# Single-Residue Changes in a Nanobody Designed Against a PaaI Family Thioesterase

The target is a PaaI family thioesterase from Myroides.

Target sequence: MSSRVVSVEKGQVVFELKGEEFHYNLIGSLHGGIISTVLDSAIGCSLLSTLEIGESFTSLDLKVNFLRRITADTPPLTTKTKIIHKGRTTAYLECELLDAEGKLYAHAVSNCMIFR

Starting nanobody (VHH), numbered sequentially along the chain: QVKLEESGGGLVQAGRSLRLSCAASEHTGIILSMGWFRQAPGKERESVAVIFLASGSTSYADSVKGRFTISRDNAKKTLYLQMNSLKPEDTAVYYCAAQLLSPGSADSWGQGTQVTVSS

All structures and effects on binding described here are computed rather than measured, and may be mistaken.

## Trial 1: D107E

D107E lengthens an acidic side chain in the binder's CDR3, where aspartate rests against target I53 and hydrogen-bonds to the backbone of target G54. The change is expected to reduce affinity, so the starting design remains the incumbent, the best design so far. The variant has no reliably predicted binding arrangement. Since the charge is conserved, the extra methylene may carry the carboxylate past its hydrogen-bond partner.

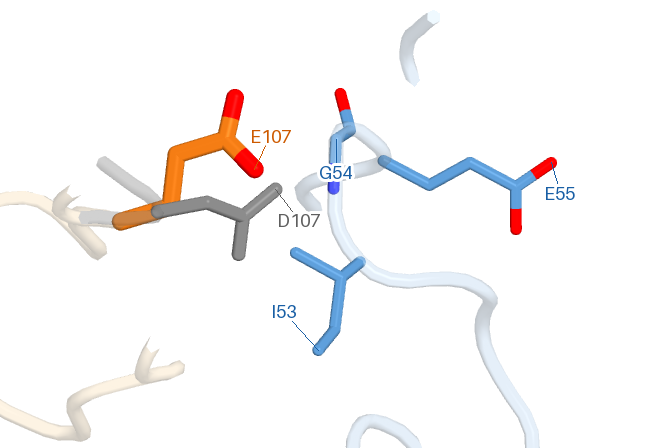
D107E beside target I53, G54 and E55, with the old side chain in gray, the new one in orange and target residues in blue. Throughout, dashed lines are the polar contacts of just the one model drawn; a bond that most other predictions lack is treated as absent in the text.

## Trial 2: G35D

In the binder's CDR1, G35D puts a carboxylate where glycine only grazes target I53. The variant underperforms the incumbent by a wide margin in silico and is discarded. Its position on the target is uncertain. There is probably little room for a side chain here, and burying a charge beside isoleucine would be costly.

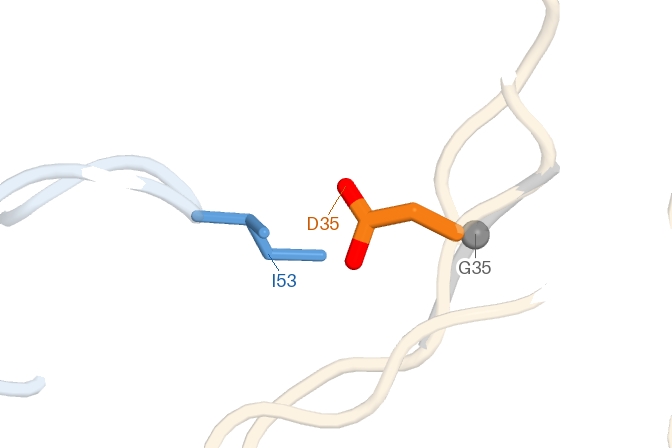
G35D near target I53, with the variant superimposed on the earlier design's pose.

## Trial 3: F52L

F52, in the binder's CDR2, lies against target E9 and K10, and F52L exchanges its ring for a smaller, branched group. This change is expected to reduce affinity and is not kept. No dependable contacts emerge for leucine. A flat ring plausibly covers the aliphatic stems of the two charged target residues more fully.

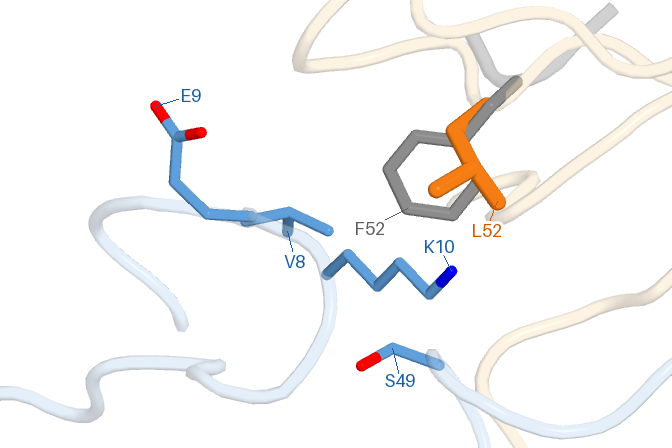
F52L with target V8, E9, K10 and S49.

## Trial 4: L101M

L101M alters a binder CDR3 leucine that nestles against target V13, on a strand, and C45, on a helix. In silico, the variant underperforms the incumbent, which stands. The modelled complex is too uncertain to assign new contacts. Methionine is also hydrophobic but is longer and more flexible, suggesting that this site selects for shape as well.

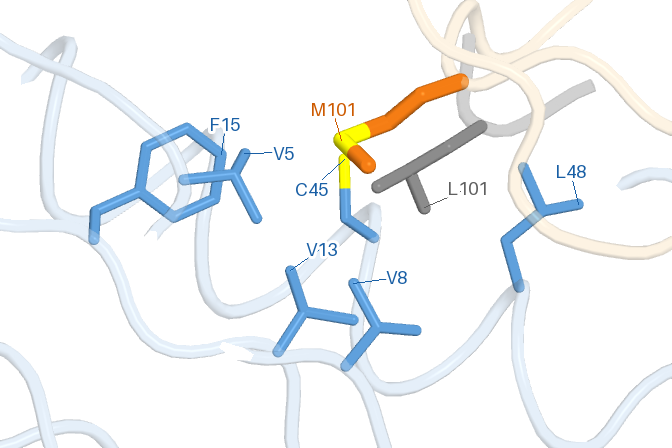
L101M among target V5, V8, V13, F15, C45 and L48.

## Trial 5: S102M

The next CDR3 residue, S102, makes only glancing contact with target L48, and S102M makes it larger and nonpolar. The change is expected to enhance affinity, and the variant becomes the incumbent. Methionine also just brushes L48, so the contacts do not explain the gain. A less polar residue may simply suit the edge of this hydrophobic patch.

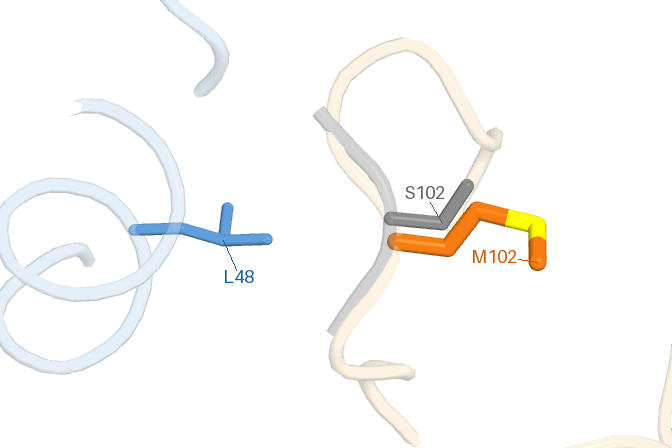
S102M next to target L48.

## Trial 6: L32V

L32V shortens a binder CDR1 side chain that sits against L48 and S49 on the target helix. A large reduction in affinity is expected, and leucine stays. The variant cannot be placed on the target with confidence. Valine branches closer to the backbone and probably falls short of the helix surface.

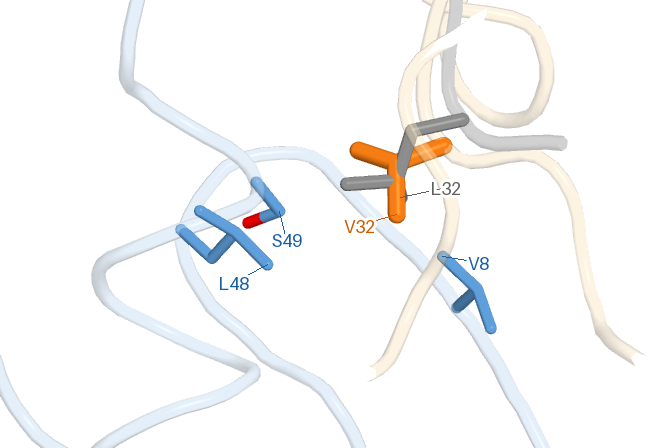
L32V facing target V8, L48 and S49.

## Trial 7: D107Q

D107Q substitutes a longer, neutral amide for the CDR3 aspartate that meets target I53 and bonds to the G54 backbone. The variant severely underperforms in silico and is dropped. Its contacts are unresolved. Glutamine shares the added length of glutamate and also removes the charge, so both the short reach and the carboxylate of aspartate may matter.

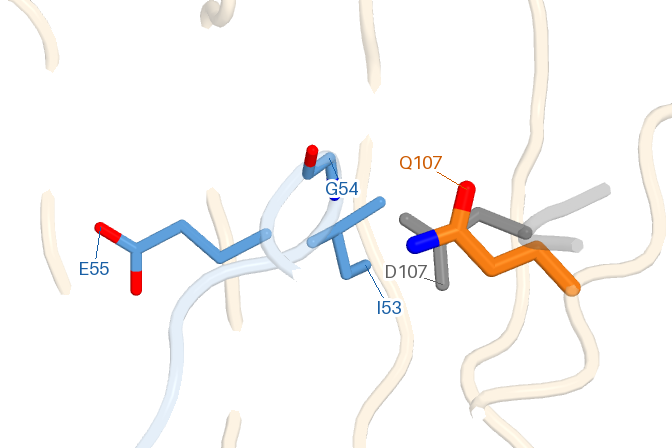
D107Q alongside target I53, G54 and E55.

## Trial 8: F52M

With F52M, a flexible thioether replaces the CDR2 ring that covers target E9 and K10. The change is expected to reduce affinity, leaving the incumbent in place. Methionine gives up that packing and only skims target S49, while binder Q99 loses its hydrogen bond to the backbone of target L51. Taken with F52L, this suggests that the ring supplies local packing and may help seat the whole binder.

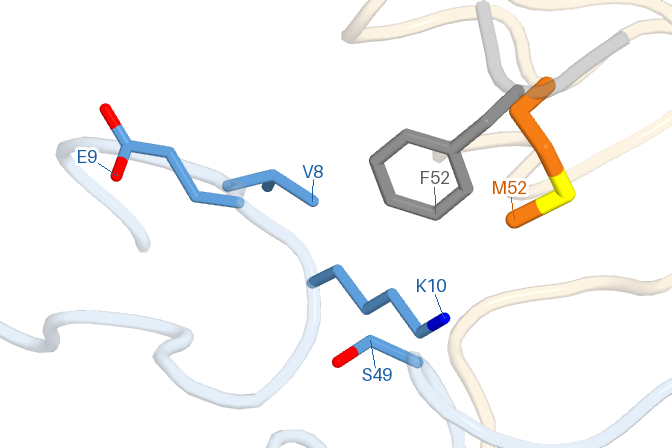
F52M near target V8, E9, K10 and S49.

## Trial 9: P103T

Binder P103, in CDR3, fits against G44 and C45 of the target helix and F57 of a target strand. P103T introduces a branched side chain bearing a hydroxyl. The variant underperforms heavily in silico and is set aside. No trustworthy binding mode is found. The loop probably loses both the backbone restraint of proline and the close fit of its ring.

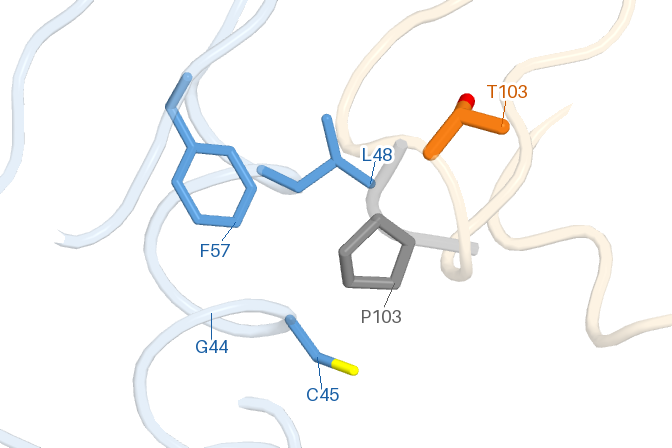
P103T with target G44, C45, L48 and F57.

## Trial 10: S33G

S33G removes the side chain of a binder CDR1 serine in marginal contact with target I53. The incumbent outperforms this variant in silico and is retained. Glycine keeps the same faint contact, which leaves the loss unexplained at the interface. Greater backbone freedom next to binder L32 is one possible cause.

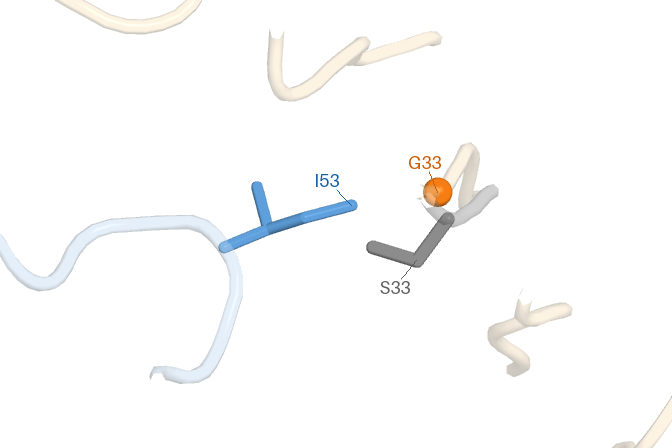
S33G beside target I53.

## Trial 11: L101V

L101V trims one carbon from the CDR3 leucine that contacts target V13 and C45. It is expected to reduce affinity sharply and is not adopted. The prediction does not settle on a bound arrangement. Valine, shorter and branched at the β-carbon, likely fills the space between strand and helix poorly.

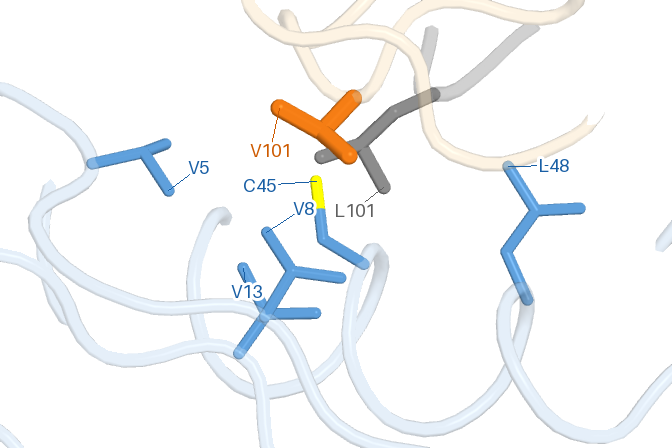
L101V among target V5, V8, V13, C45 and L48.

## Trial 12: L101I

L101I replaces the same leucine, set against target V13 and C45, with its isomer. In silico the variant greatly underperforms the incumbent, so L101 is kept. New contacts cannot be read reliably. With size and hydrophobicity nearly unchanged, the branch point is the likely cause: both β-branched residues fare very poorly, and unbranched methionine does not match leucine either.

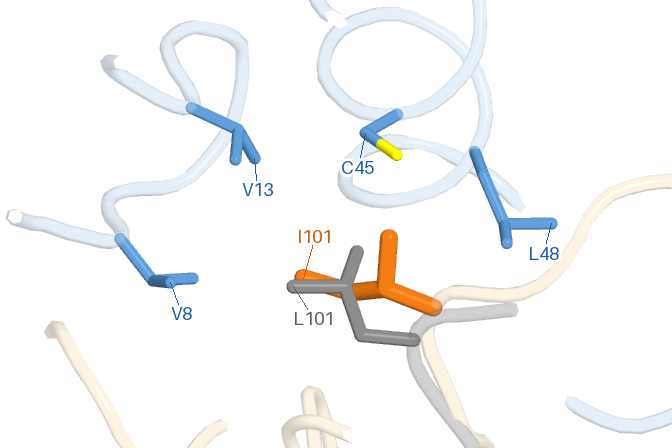
L101I with target V8, V13, C45 and L48.

## Trial 13: A97I

At the base of the binder's CDR3, A97 touches target I53, as do binder framework residues F37 and W109. A97I enlarges its methyl group to a branched hydrocarbon. The change is expected to reduce affinity substantially and is rejected. Although the variant's placement is uncertain, the added bulk probably occupies space that target I53 needs.

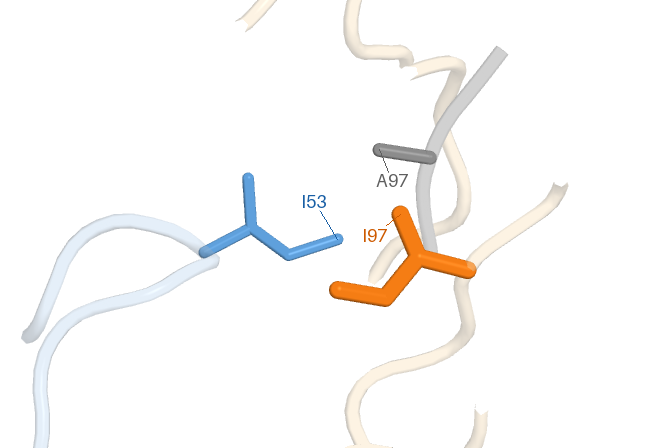
A97I next to target I53.

## Trial 14: A97Y

A97Y puts a phenolic ring in place of the same alanine beside target I53. This variant falls far behind, underperforming the incumbent in silico, and alanine remains. No credible complex is predicted. Similar losses with aliphatic and aromatic replacements point to size as the constraint.

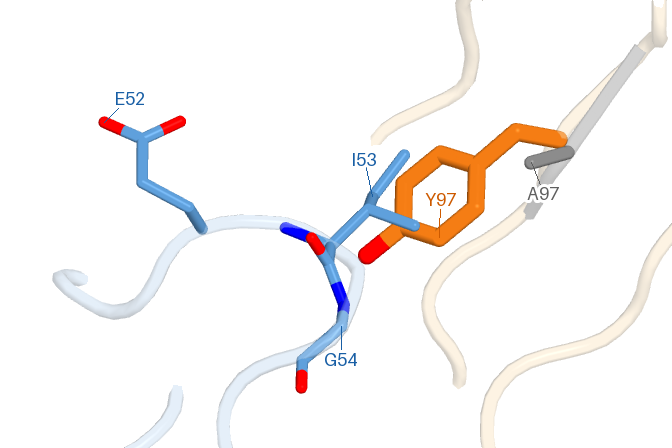
A97Y near target E52, I53 and G54, with the variant overlaid on the earlier design's pose.

## Trial 15: M34G

M34G strips the side chain from a binder CDR1 methionine that scarcely reaches target I53. The expected reduction in affinity is large, and the incumbent is unchanged. The variant's binding geometry is undetermined, and so faint a contact cannot account for the loss. This position usually points into the core of a nanobody, so glycine may undermine the structure supporting CDR1.

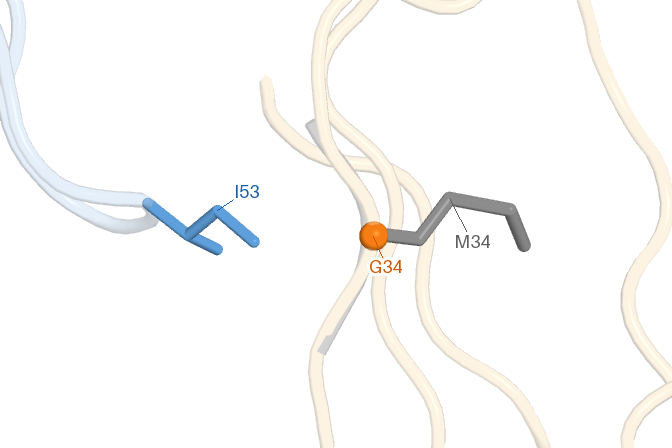
M34G and target I53, with the variant placed in the earlier design's pose.

## Trial 16: P103A

P103A leaves a methyl group where the CDR3 proline ring meets target G44, C45 and F57. The incumbent outperforms the variant by far in silico and keeps its place. The model offers no firm contacts for alanine. Because alanine is small and nonpolar, the hydroxyl and branching of threonine seem an insufficient explanation for trial 9; what both variants lack is the proline ring.

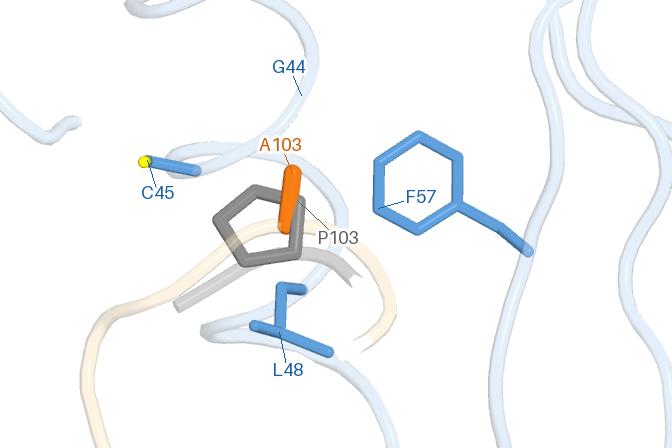
P103A facing target G44, C45, L48 and F57.

## Trial 17: P103F

P103F offers a large aromatic side chain to the surface that proline covers, formed by target G44, C45 and F57. The change is expected to reduce affinity greatly and is not carried forward. With no well-defined complex, there is no evidence of stacking on target F57. Small, polar and aromatic replacements all lose heavily, which suggests a need for the compact shape and rigidity of proline itself.

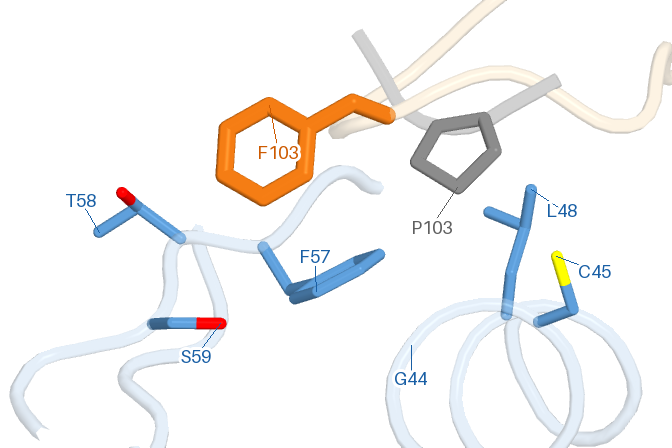
P103F with target G44, C45, L48, F57, T58 and S59.

## Trial 18: M102V

M102V exchanges the CDR3 methionine from trial 5, in light contact with target L48, for a shorter, β-branched residue. The variant outperforms the incumbent in silico and replaces it. Valine touches L48 just as lightly, so the contacts again give no explanation. Both methionine and valine are less polar than the original serine, and valine may also steady the loop between binder L101 and P103.

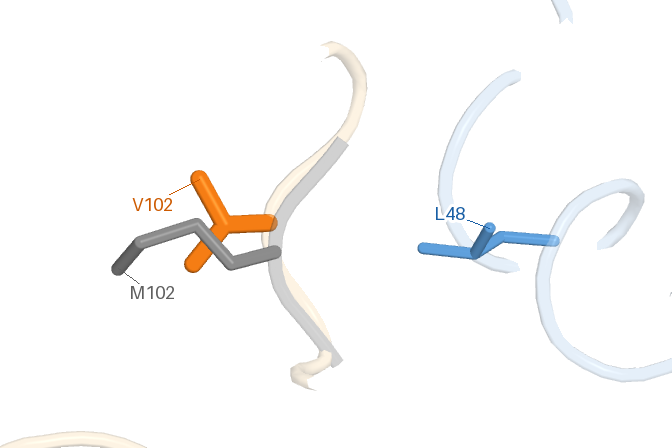
M102V beside target L48.

## Trial 19: Q99K

In the incumbent, CDR3 residue Q99 hydrogen-bonds to the backbone of target L51. Q99K replaces it with a longer, positively charged side chain. The change is expected to enhance affinity greatly, and the variant becomes the incumbent. Lysine lies along target L48, L51 and I53, and trades the old hydrogen bond for bonds to the backbones of target E52 and E55. Both parts of the side chain appear useful: the methylenes cover nonpolar surface, while the ammonium group can donate to carbonyls in the target loop. The negative charge of those glutamates may add attraction, although the modelled bonds are to their main chain.

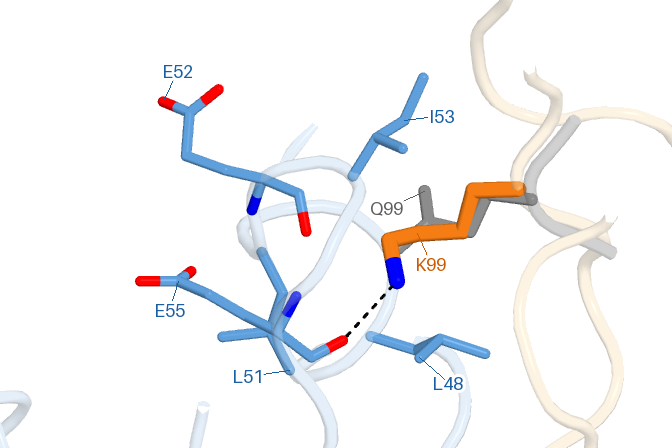
Q99K among target L48, L51, E52, I53 and E55.

## The resulting design

The best design overall carries Q99K and S102V, the latter reached by way of methionine. It far outperforms the starting nanobody in silico, and its interface is predicted with confidence.

Final sequence: QVKLEESGGGLVQAGRSLRLSCAASEHTGIILSMGWFRQAPGKERESVAVIFLASGSTSYADSVKGRFTISRDNAKKTLYLQMNSLKPEDTAVYYCAAKLLVPGSADSWGQGTQVTVSS

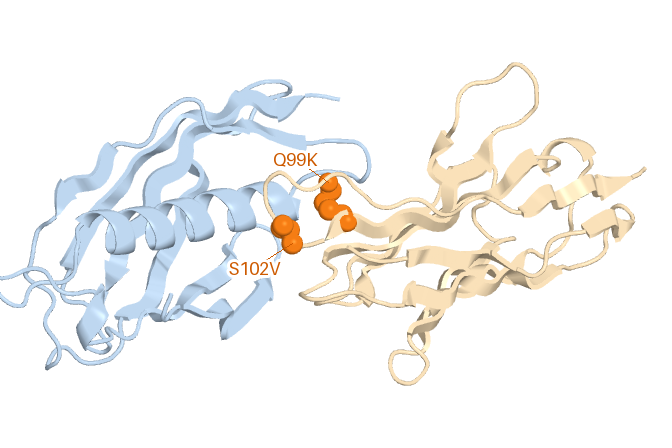
The whole final complex, with the target in pale blue, the binder in pale orange and the side chains that differ from the start, K99 and V102, as orange spheres.

## What the predictions favor

The predictions favor a binder that surrounds target I53 and hydrogen-bonds to the backbone of its loop. Binder F37, A97, K99, D107 and W109 gather around this isoleucine. Among the residues tried, lysine is preferred at 99, where it combines packing with hydrogen bonding and gives the one large predicted gain. Position 107 favors aspartate over its longer relatives, and positions 97 and 35 do best as alanine and glycine.

On the target's helix and strands, the preference is for closely fitted hydrophobic side chains. The binder is best served by leucine at 32 against target L48 and S49, leucine at 101 against V5, V13 and C45, proline at 103 against G44, C45 and F57, and phenylalanine at 52 against E9, K10 and S49. Position 102 favors a nonpolar residue, especially valine, despite making little contact. Binder I30 and A54 add packing around target V8, but like F37 and W109 they are untested.

The changes to avoid, on these predictions, are added bulk at 97, an acidic side chain at 35, β-branching at 32 or 101, replacement of the proline at 103 or the aromatic ring at 52, and glycine at 33 or 34. Even conservative exchanges at the closely packed positions are expected to reduce affinity, so side-chain shape deserves as much attention as chemical class.